Our starting design is an antibody Fv, set against a PemK/MazF family toxin from a type II toxin-antitoxin system of Betaproteobacteria.

Here is the target: MYEAGSIVLIPFPFSDLSSSKRRPVLMLTTADARNDFIAMPLTSKPQPSPSLALTAGPLPEGGHLPLASWIKTDTAFSLSTTQVIKTLGRISEENRIYCVQQFCRYLRQGR

And here is the starting design: VH: EVQLVQSGAEVKKPGASVKVSCKASGYSFTRGNIHWVRQAPGQGLEWMGRIVGRNGITNYAQKFQGRVTMTRDTSISTAYMELSRLRSDDTAVYYCARFGDYYWGQGTLVTVSS VL: QSVLTQPPSVSEAPRQRVTISCSGSSSKFENLIVHWYQQLPGKAPKLLIYYDDNRPAGVSDRFSGSKSGTSASLAISGLQSEDEADYYCAALGSNGVGYVFGGGTKLTVL

In silico complex, binder last:
């Protein structure tokens, strides 16, 4: 079962003639009745605020993050659990709440 | 309504252990984390560690590593903090809390005296 | 591990305004979320401000929070004798594992 706060790998849906890529995303929510969840992207490139930095290694609620990463807390989108390749682990509930609050603050500012 | 109700005050001798309980109600215990914070008389708040409600993963402040054990029993929505090899400077009020939330336990005074 | 620095004490006259500062020693302070707690003598800490600037229900609008750059502030306007307390800032540590508390600020209303 995929839980809110999980970091999961999804296929990179855009065709790339030179490569095939998997992208880590944070699940902000669990899946709804249609197997959809809200996600935020992770990147290995340092990001300015709003973002949340994650160090590589053991994740606080289980699993392992292979690379230092940044969650882009200004970006959210919907995905289906049928697109999930693998679960890497789970961030703290406190950090999931932080990501939600940063996104809401971003939206309130209208930037 | 979320409540965190802690066990009563304890008096201990140096070298003993103490185990403080924290019973949660009014929320899904397995969805959140329980943190433990202490406050020595006349001093500030000191974070001790936390336990993940769902899977029992713990993290302790370096100062308490090796002396503190945090556990939980999900069937009764209760978290526990045990501190061993007590010394007089462990005399404090011990709080459980859900951080980012509005809810702290009422505190448990542990007095360590010879 | 980040240390949050608060002044040890502040004082101000009734009906005036006071500001309590909280600054981080880490260059990553801007990525931390900050909460503020009031602790009355003999009581458990009470949340005043969460996620930098939000006020929970039941907390007077005389209390406000802000955060900019490497510091956060709690402001209290219209000071009353009942506001005499210790005030703590708190933030999540690295990867959201631990909380860090400031050393606390004792407010005296003269």

Every structure and outcome we will see is a prediction, with no measured affinity behind it. H: and L: mark the binder's heavy and light chains, and residues without a prefix are the target's. Numbering runs sequentially along each chain.

The heavy chain gathers around a target loop containing P60 and E61, while H:N33 and H:H35 hydrogen-bond to E94 on a nearby helix. The light chain lies along that helix, with L:Y51 against I97, Y98 and Q101. Each variant is made from the best design so far and compared with it.

## Variant 1

We begin with H:N33Y, replacing the asparagine that hydrogen-bonds to both E61 and E94. The variant ranks worse, and the model cannot place it reliably. A tyrosine is probably too long to serve both glutamates as the small amide does.

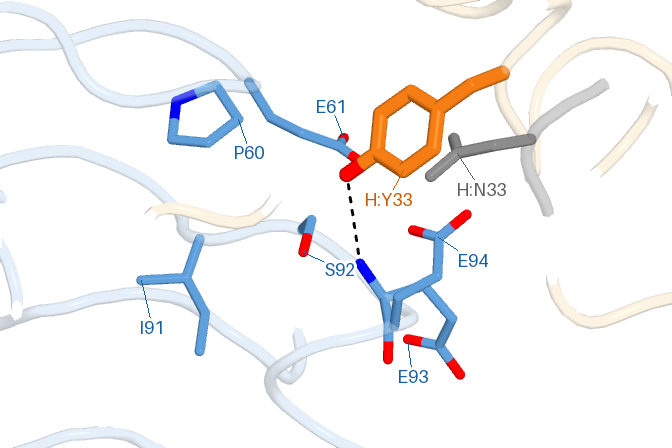
H:N33Y is shown with the old side chain gray, the new one orange, and target residues P60, E61 and I91 to E94 blue. Each close-up shows one of several predicted models, with close polar atoms joined by dashes; the discussion ignores those that don't recur across predictions.

## Variant 2

H:R31N shortens an arginine that only grazes E93. Predicted binding gets worse, and no dependable pose emerges. Perhaps the positive charge helps near this acidic surface even without close contact.

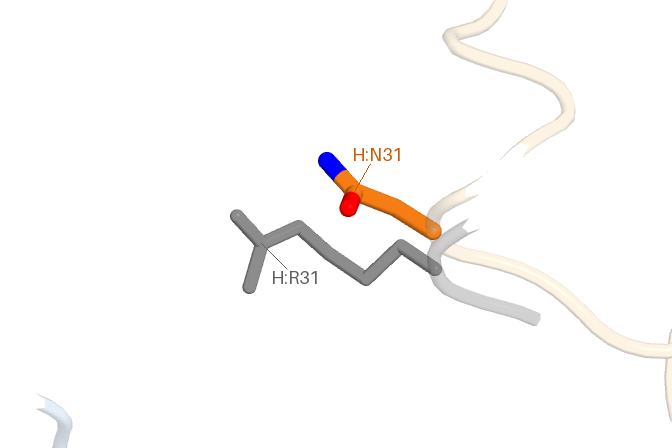
H:R31N is overlaid on the earlier pose, with no target residue near enough to draw.

## Variant 3

Now take a pair, H:R54P/L:L32I. The arginine forms a salt bridge with E3, though it sits near the positive R90; the leucine has no lasting target contact.

By the model, this variant is less likely to bind, and its placement is uncertain. Proline cannot keep the salt bridge and may distort the loop, but we cannot separate the two replacements.

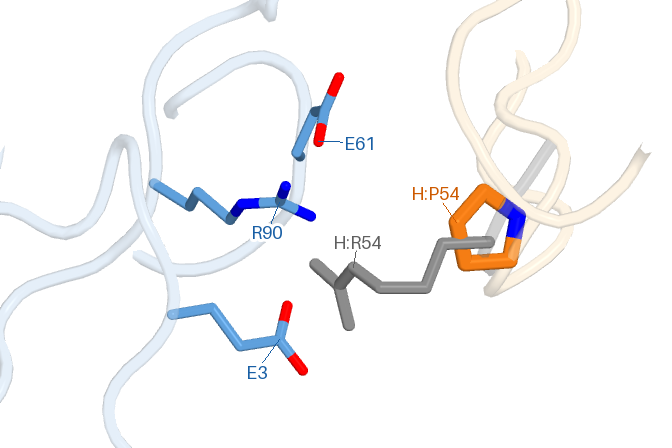
H:R54P appears beside target E3, E61 and R90.

## Variant 4

H:V52H/L:N54T changes a valine resting against E61 and an asparagine that just brushes Q101. It ranks worse, leaving no trustworthy structure to inspect. Histidine may crowd the E61 loop, although the threonine could also contribute.

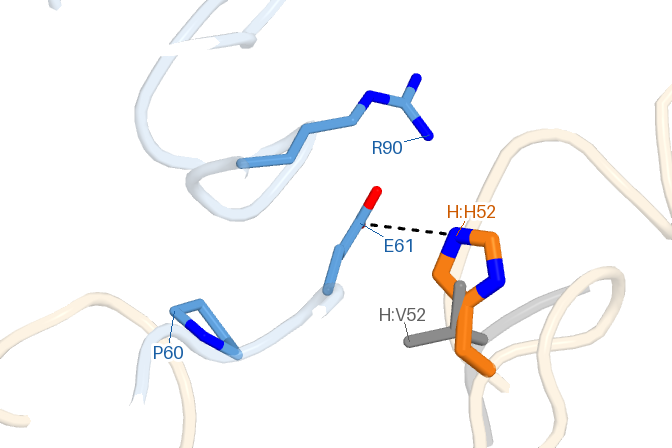
H:V52H is drawn with target P60, E61 and R90.

## Variant 5

In H:V52S/L:Y51I, the same valine changes together with the tyrosine covering I97, Y98 and Q101. The pair is predicted to bind worse, so we still hold the starting design. The pose is unresolved, but two smaller side chains could plausibly give up packing on both loop and helix.

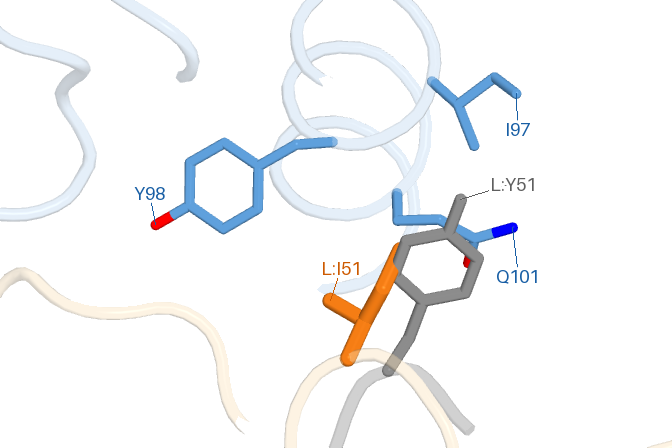
L:Y51I is overlaid on the earlier pose beside target I97, Y98 and Q101.

## Variant 6

Next comes H:F99G/L:I33R. The phenylalanine hardly reaches E94, and the isoleucine leans on Y98. This variant ranks better, and we carry both replacements forward.

The glycine still only grazes E94, and the arginine finds no steady partner. The new hydrogen bonds lie elsewhere: L:Y50 to Q101, L:N54 to R105, and L:Y51 to target N95, although that tyrosine leaves I97. The light chain may have resettled along the helix, but neither replacement can take the credit alone.

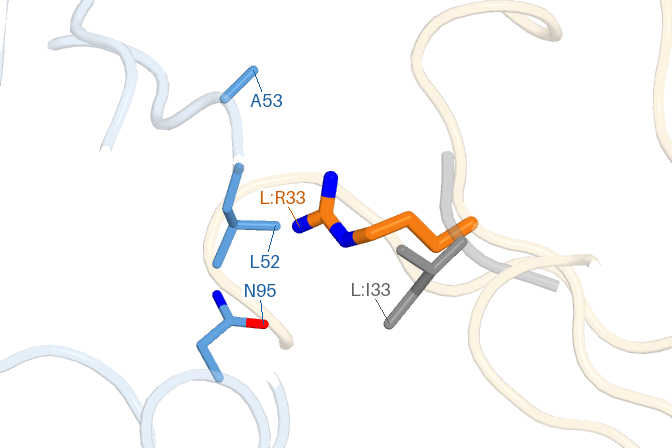
L:I33R is shown near target L52, A53 and N95, with the old binder overlaid on the new pose.

## Variant 7

H:R54K/L:G96K puts lysines in place of the arginine paired with E3 and a glycine that skims target S92, E94 and N95. The model finds it less likely to bind.

H:K54 keeps the salt bridge, L:K96 makes no stable contact, and L:N95 gains packing against T55. These contacts do not readily explain the decline.

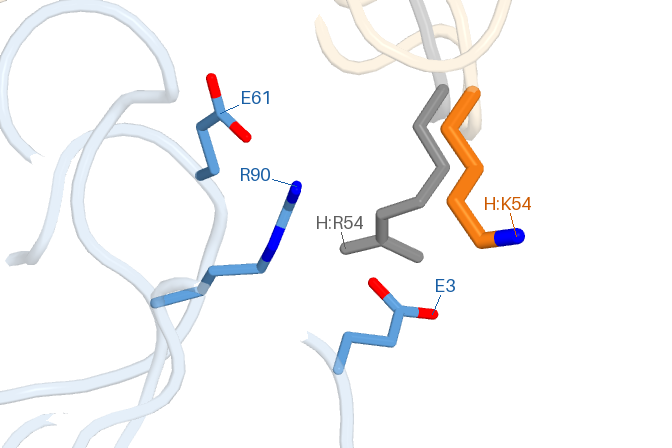
H:R54K is drawn with target E3, E61 and R90.

## Variant 8

H:R54H/L:G96P revisits the same salt-bridging arginine and lightly touching glycine. This combination ranks worse.

Histidine hydrogen-bonds to R90 instead of pairing with E3, and proline has no steady contact. L:Y51 gains packing on E94 but loses its bond to target N95, while H:I57 leaves E61. The lost salt bridge may matter, though both this variant and the previous one also remove a glycine whose flexibility could be useful.

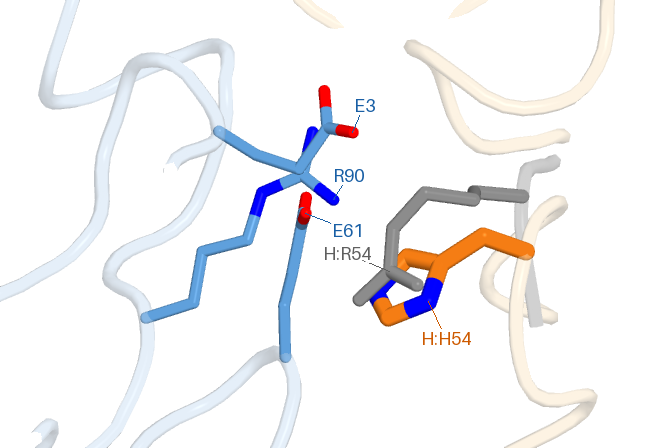
H:R54H appears with target E3, E61 and R90.

## Variant 9

Consider H:G99A/L:Y51V. The glycine lies just within reach of E94; the tyrosine rests on Y98 and hydrogen-bonds to target N95. The prediction is for worse binding.

Alanine now packs against E94, and valine still meets Y98. The L:S94 backbone picks up target N95, but the tyrosine's hydrogen bond disappears, as do those from L:Y50 to Q101 and L:N95 to the T55 backbone. As with isoleucine earlier, a short branched side chain may be a poor substitute for this tyrosine, though neither is tested alone.

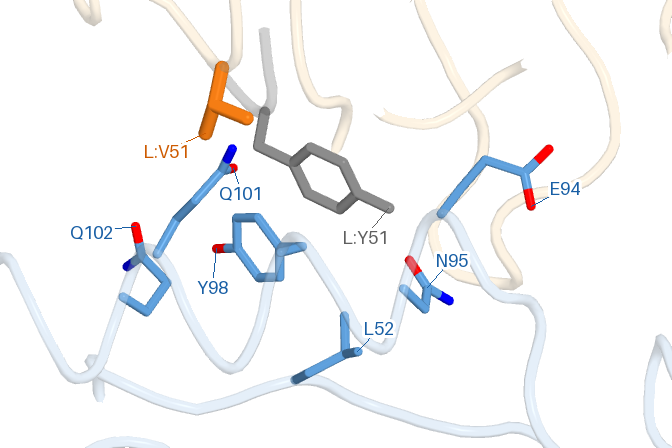
L:Y51V is shown among target L52, E94, N95, Y98, Q101 and Q102.

## Variant 10

H:N33Y returns, now in the design from variant 6, where the asparagine still bonds to E61 and E94. It ranks far worse, with no reliable pose. Two setbacks in different backgrounds suggest that this spot suits a compact hydrogen-bond donor.

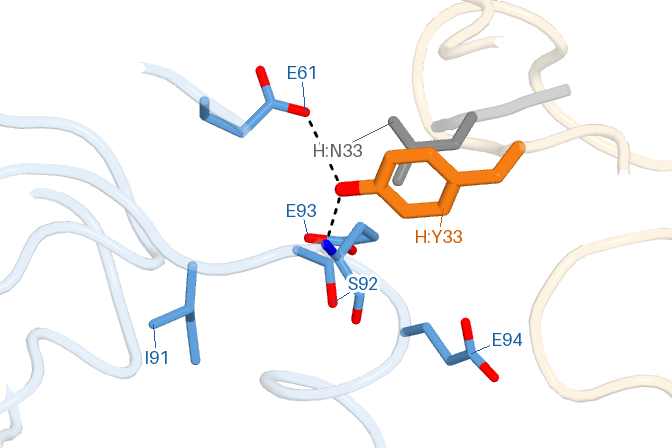
H:N33Y is drawn with target E61 and I91 to E94.

## Variant 11

L:N54F exchanges an asparagine that hydrogen-bonds to R105 for an aromatic ring. The variant is predicted to bind better and becomes the best design so far.

Phenylalanine lies against Q101, Q102 and R105. These polar residues have carbon-rich stems, and covering them probably repays the lost hydrogen bond. Elsewhere, L:Y51 trades its bond to target N95 for packing on E94, L:N95 loses its bond to T55, and L:V97 comes off P60.

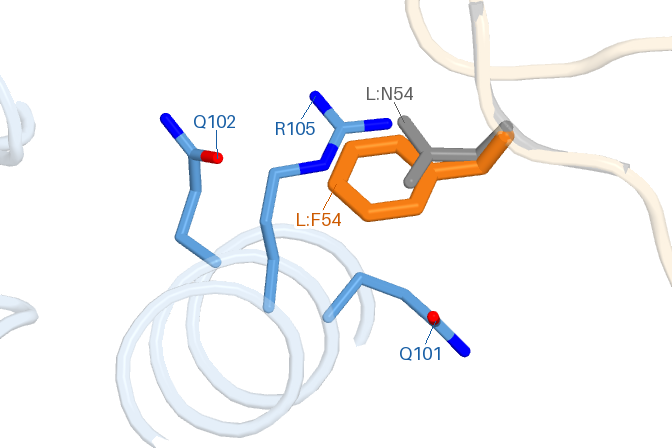
L:N54F appears beside target Q101, Q102 and R105, with the old binder overlaid on the new pose.

## Variant 12

L:N31R/L:N95D replaces two asparagines. The first has no regular target contact, and the second bonds through its backbone to target N95. By the model, the result is more likely to bind, so both replacements stay.

L:D95 keeps that backbone bond and adds one to S92. L:R31 finds no steady partner, and L:Y51 loses its packing on E94. The loop may be better seated at the start of the helix, but either new charge could also contribute.

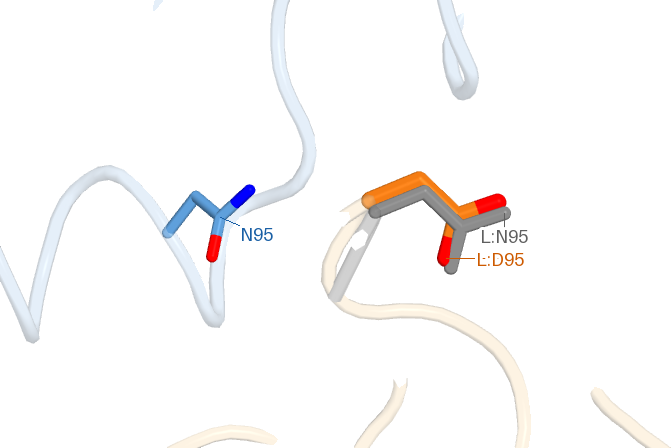
L:N95D is shown with target N95.

## Variant 13

With H:I57R/L:S94P, we change an isoleucine lying against E61 and a serine whose backbone bonds to target N95. The ranking is essentially unchanged, and we keep the design from variant 12.

Both contacts survive, and the arginine adds a hydrogen bond to the P60 backbone. H:N33 also gains packing on E94, and the L:D53 backbone bonds to R105. So extra contacts need not improve predicted binding.

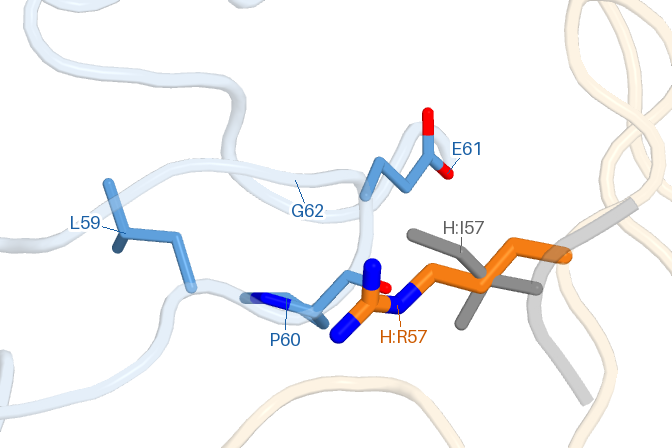
H:I57R is drawn beside target L59, P60, E61 and G62.

## Variant 14

H:G32Y/H:G100P replaces two glycines, the first without steady contact and the second skimming E94 and I97. This variant is predicted to bind worse.

Proline packs against E93, E94 and I97, while tyrosine makes no lasting contact. Glycine permits backbone shapes that other residues resist, so strain may outweigh the added packing.

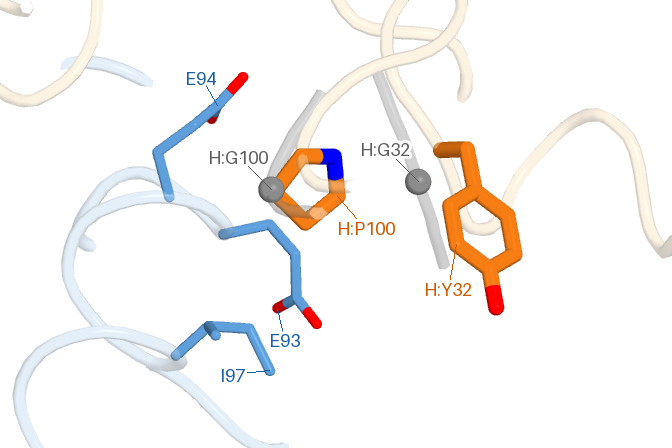
H:G100P and H:G32Y appear with target E93, E94 and I97.

## Variant 15

Now H:G32Y comes alone, at the glycine with no steady partner. It ranks worse.

Here the tyrosine reaches I97, but L:Y51 loses that contact, and H:R54 loses a hydrogen bond to the E61 backbone. New contacts from H:N33 to E94 and L:D53 to R105 apparently do not compensate. Whether or not the ring meets the target, this position seems to prefer glycine's size or flexibility. The earlier proline's own effect remains unknown.

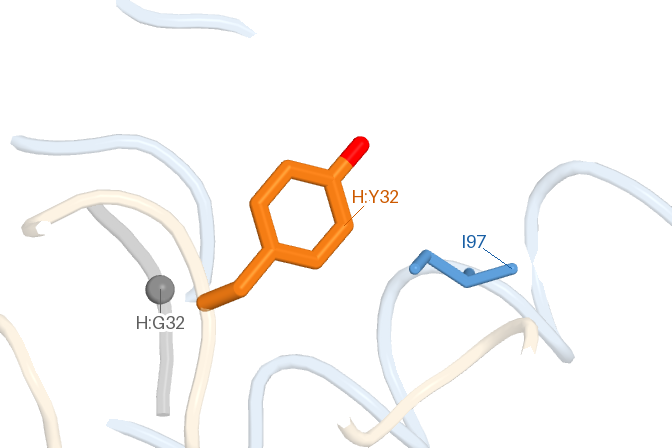
H:G32Y is shown with target I97.

## What this target wants

The best design overall is variant 12, which carries H:F99G/L:N31R/L:I33R/L:N54F/L:N95D. It ranks far better than the start, and its interface is predicted with confidence.

Here is its sequence: VH: EVQLVQSGAEVKKPGASVKVSCKASGYSFTRGNIHWVRQAPGQGLEWMGRIVGRNGITNYAQKFQGRVTMTRDTSISTAYMELSRLRSDDTAVYYCARGGDYYWGQGTLVTVSS VL: QSVLTQPPSVSEAPRQRVTISCSGSSSKFERLRVHWYQQLPGKAPKLLIYYDDFRPAGVSDRFSGSKSGTSASLAISGLQSEDEADYYCAALGSDGVGYVFGGGTKLTVL

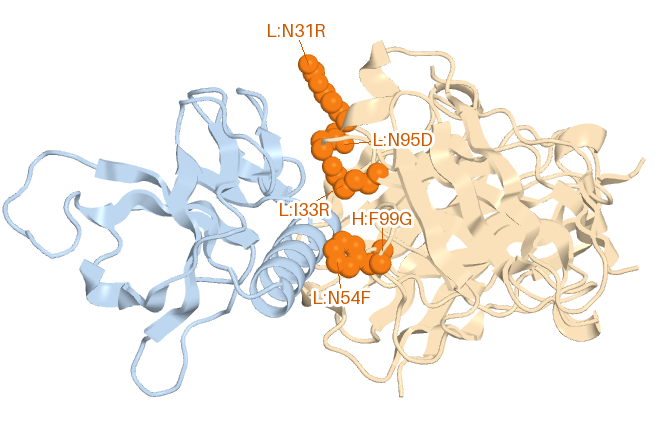
The whole final complex shows the target pale blue, the binder pale orange, and side chains that differ from the start as orange spheres.

On the heavy chain, the predictions favor hydrogen-bond donors facing the glutamates: a compact H:N33 between E61 and E94, with H:H35 also on E94. H:R50 and H:N55 hold the backbone of P60 and E61, while H:V52 and H:I57 supply packing. Arginines at H:31 and H:54 form salt bridges with E93 and E3 in the final model.

On the light chain, they favor aromatic rings along the helix: L:Y50 bonding to Q101, L:Y51 on I97 and Y98, and L:F54 on Q101 and R105. That phenylalanine is the only gain traced to a single replacement. In the final model, L:D53 pairs with R105, L:R33 reaches target N95 and Y98, and the backbone of L:S94 and L:D95 secures the start of the helix.

The predictions argue against tyrosine at H:32 or H:33 and against trading H:R31 for asparagine. More tentatively, since those replacements come in pairs, they favor leaving H:V52, H:R54, L:Y51 and L:G96 as they are.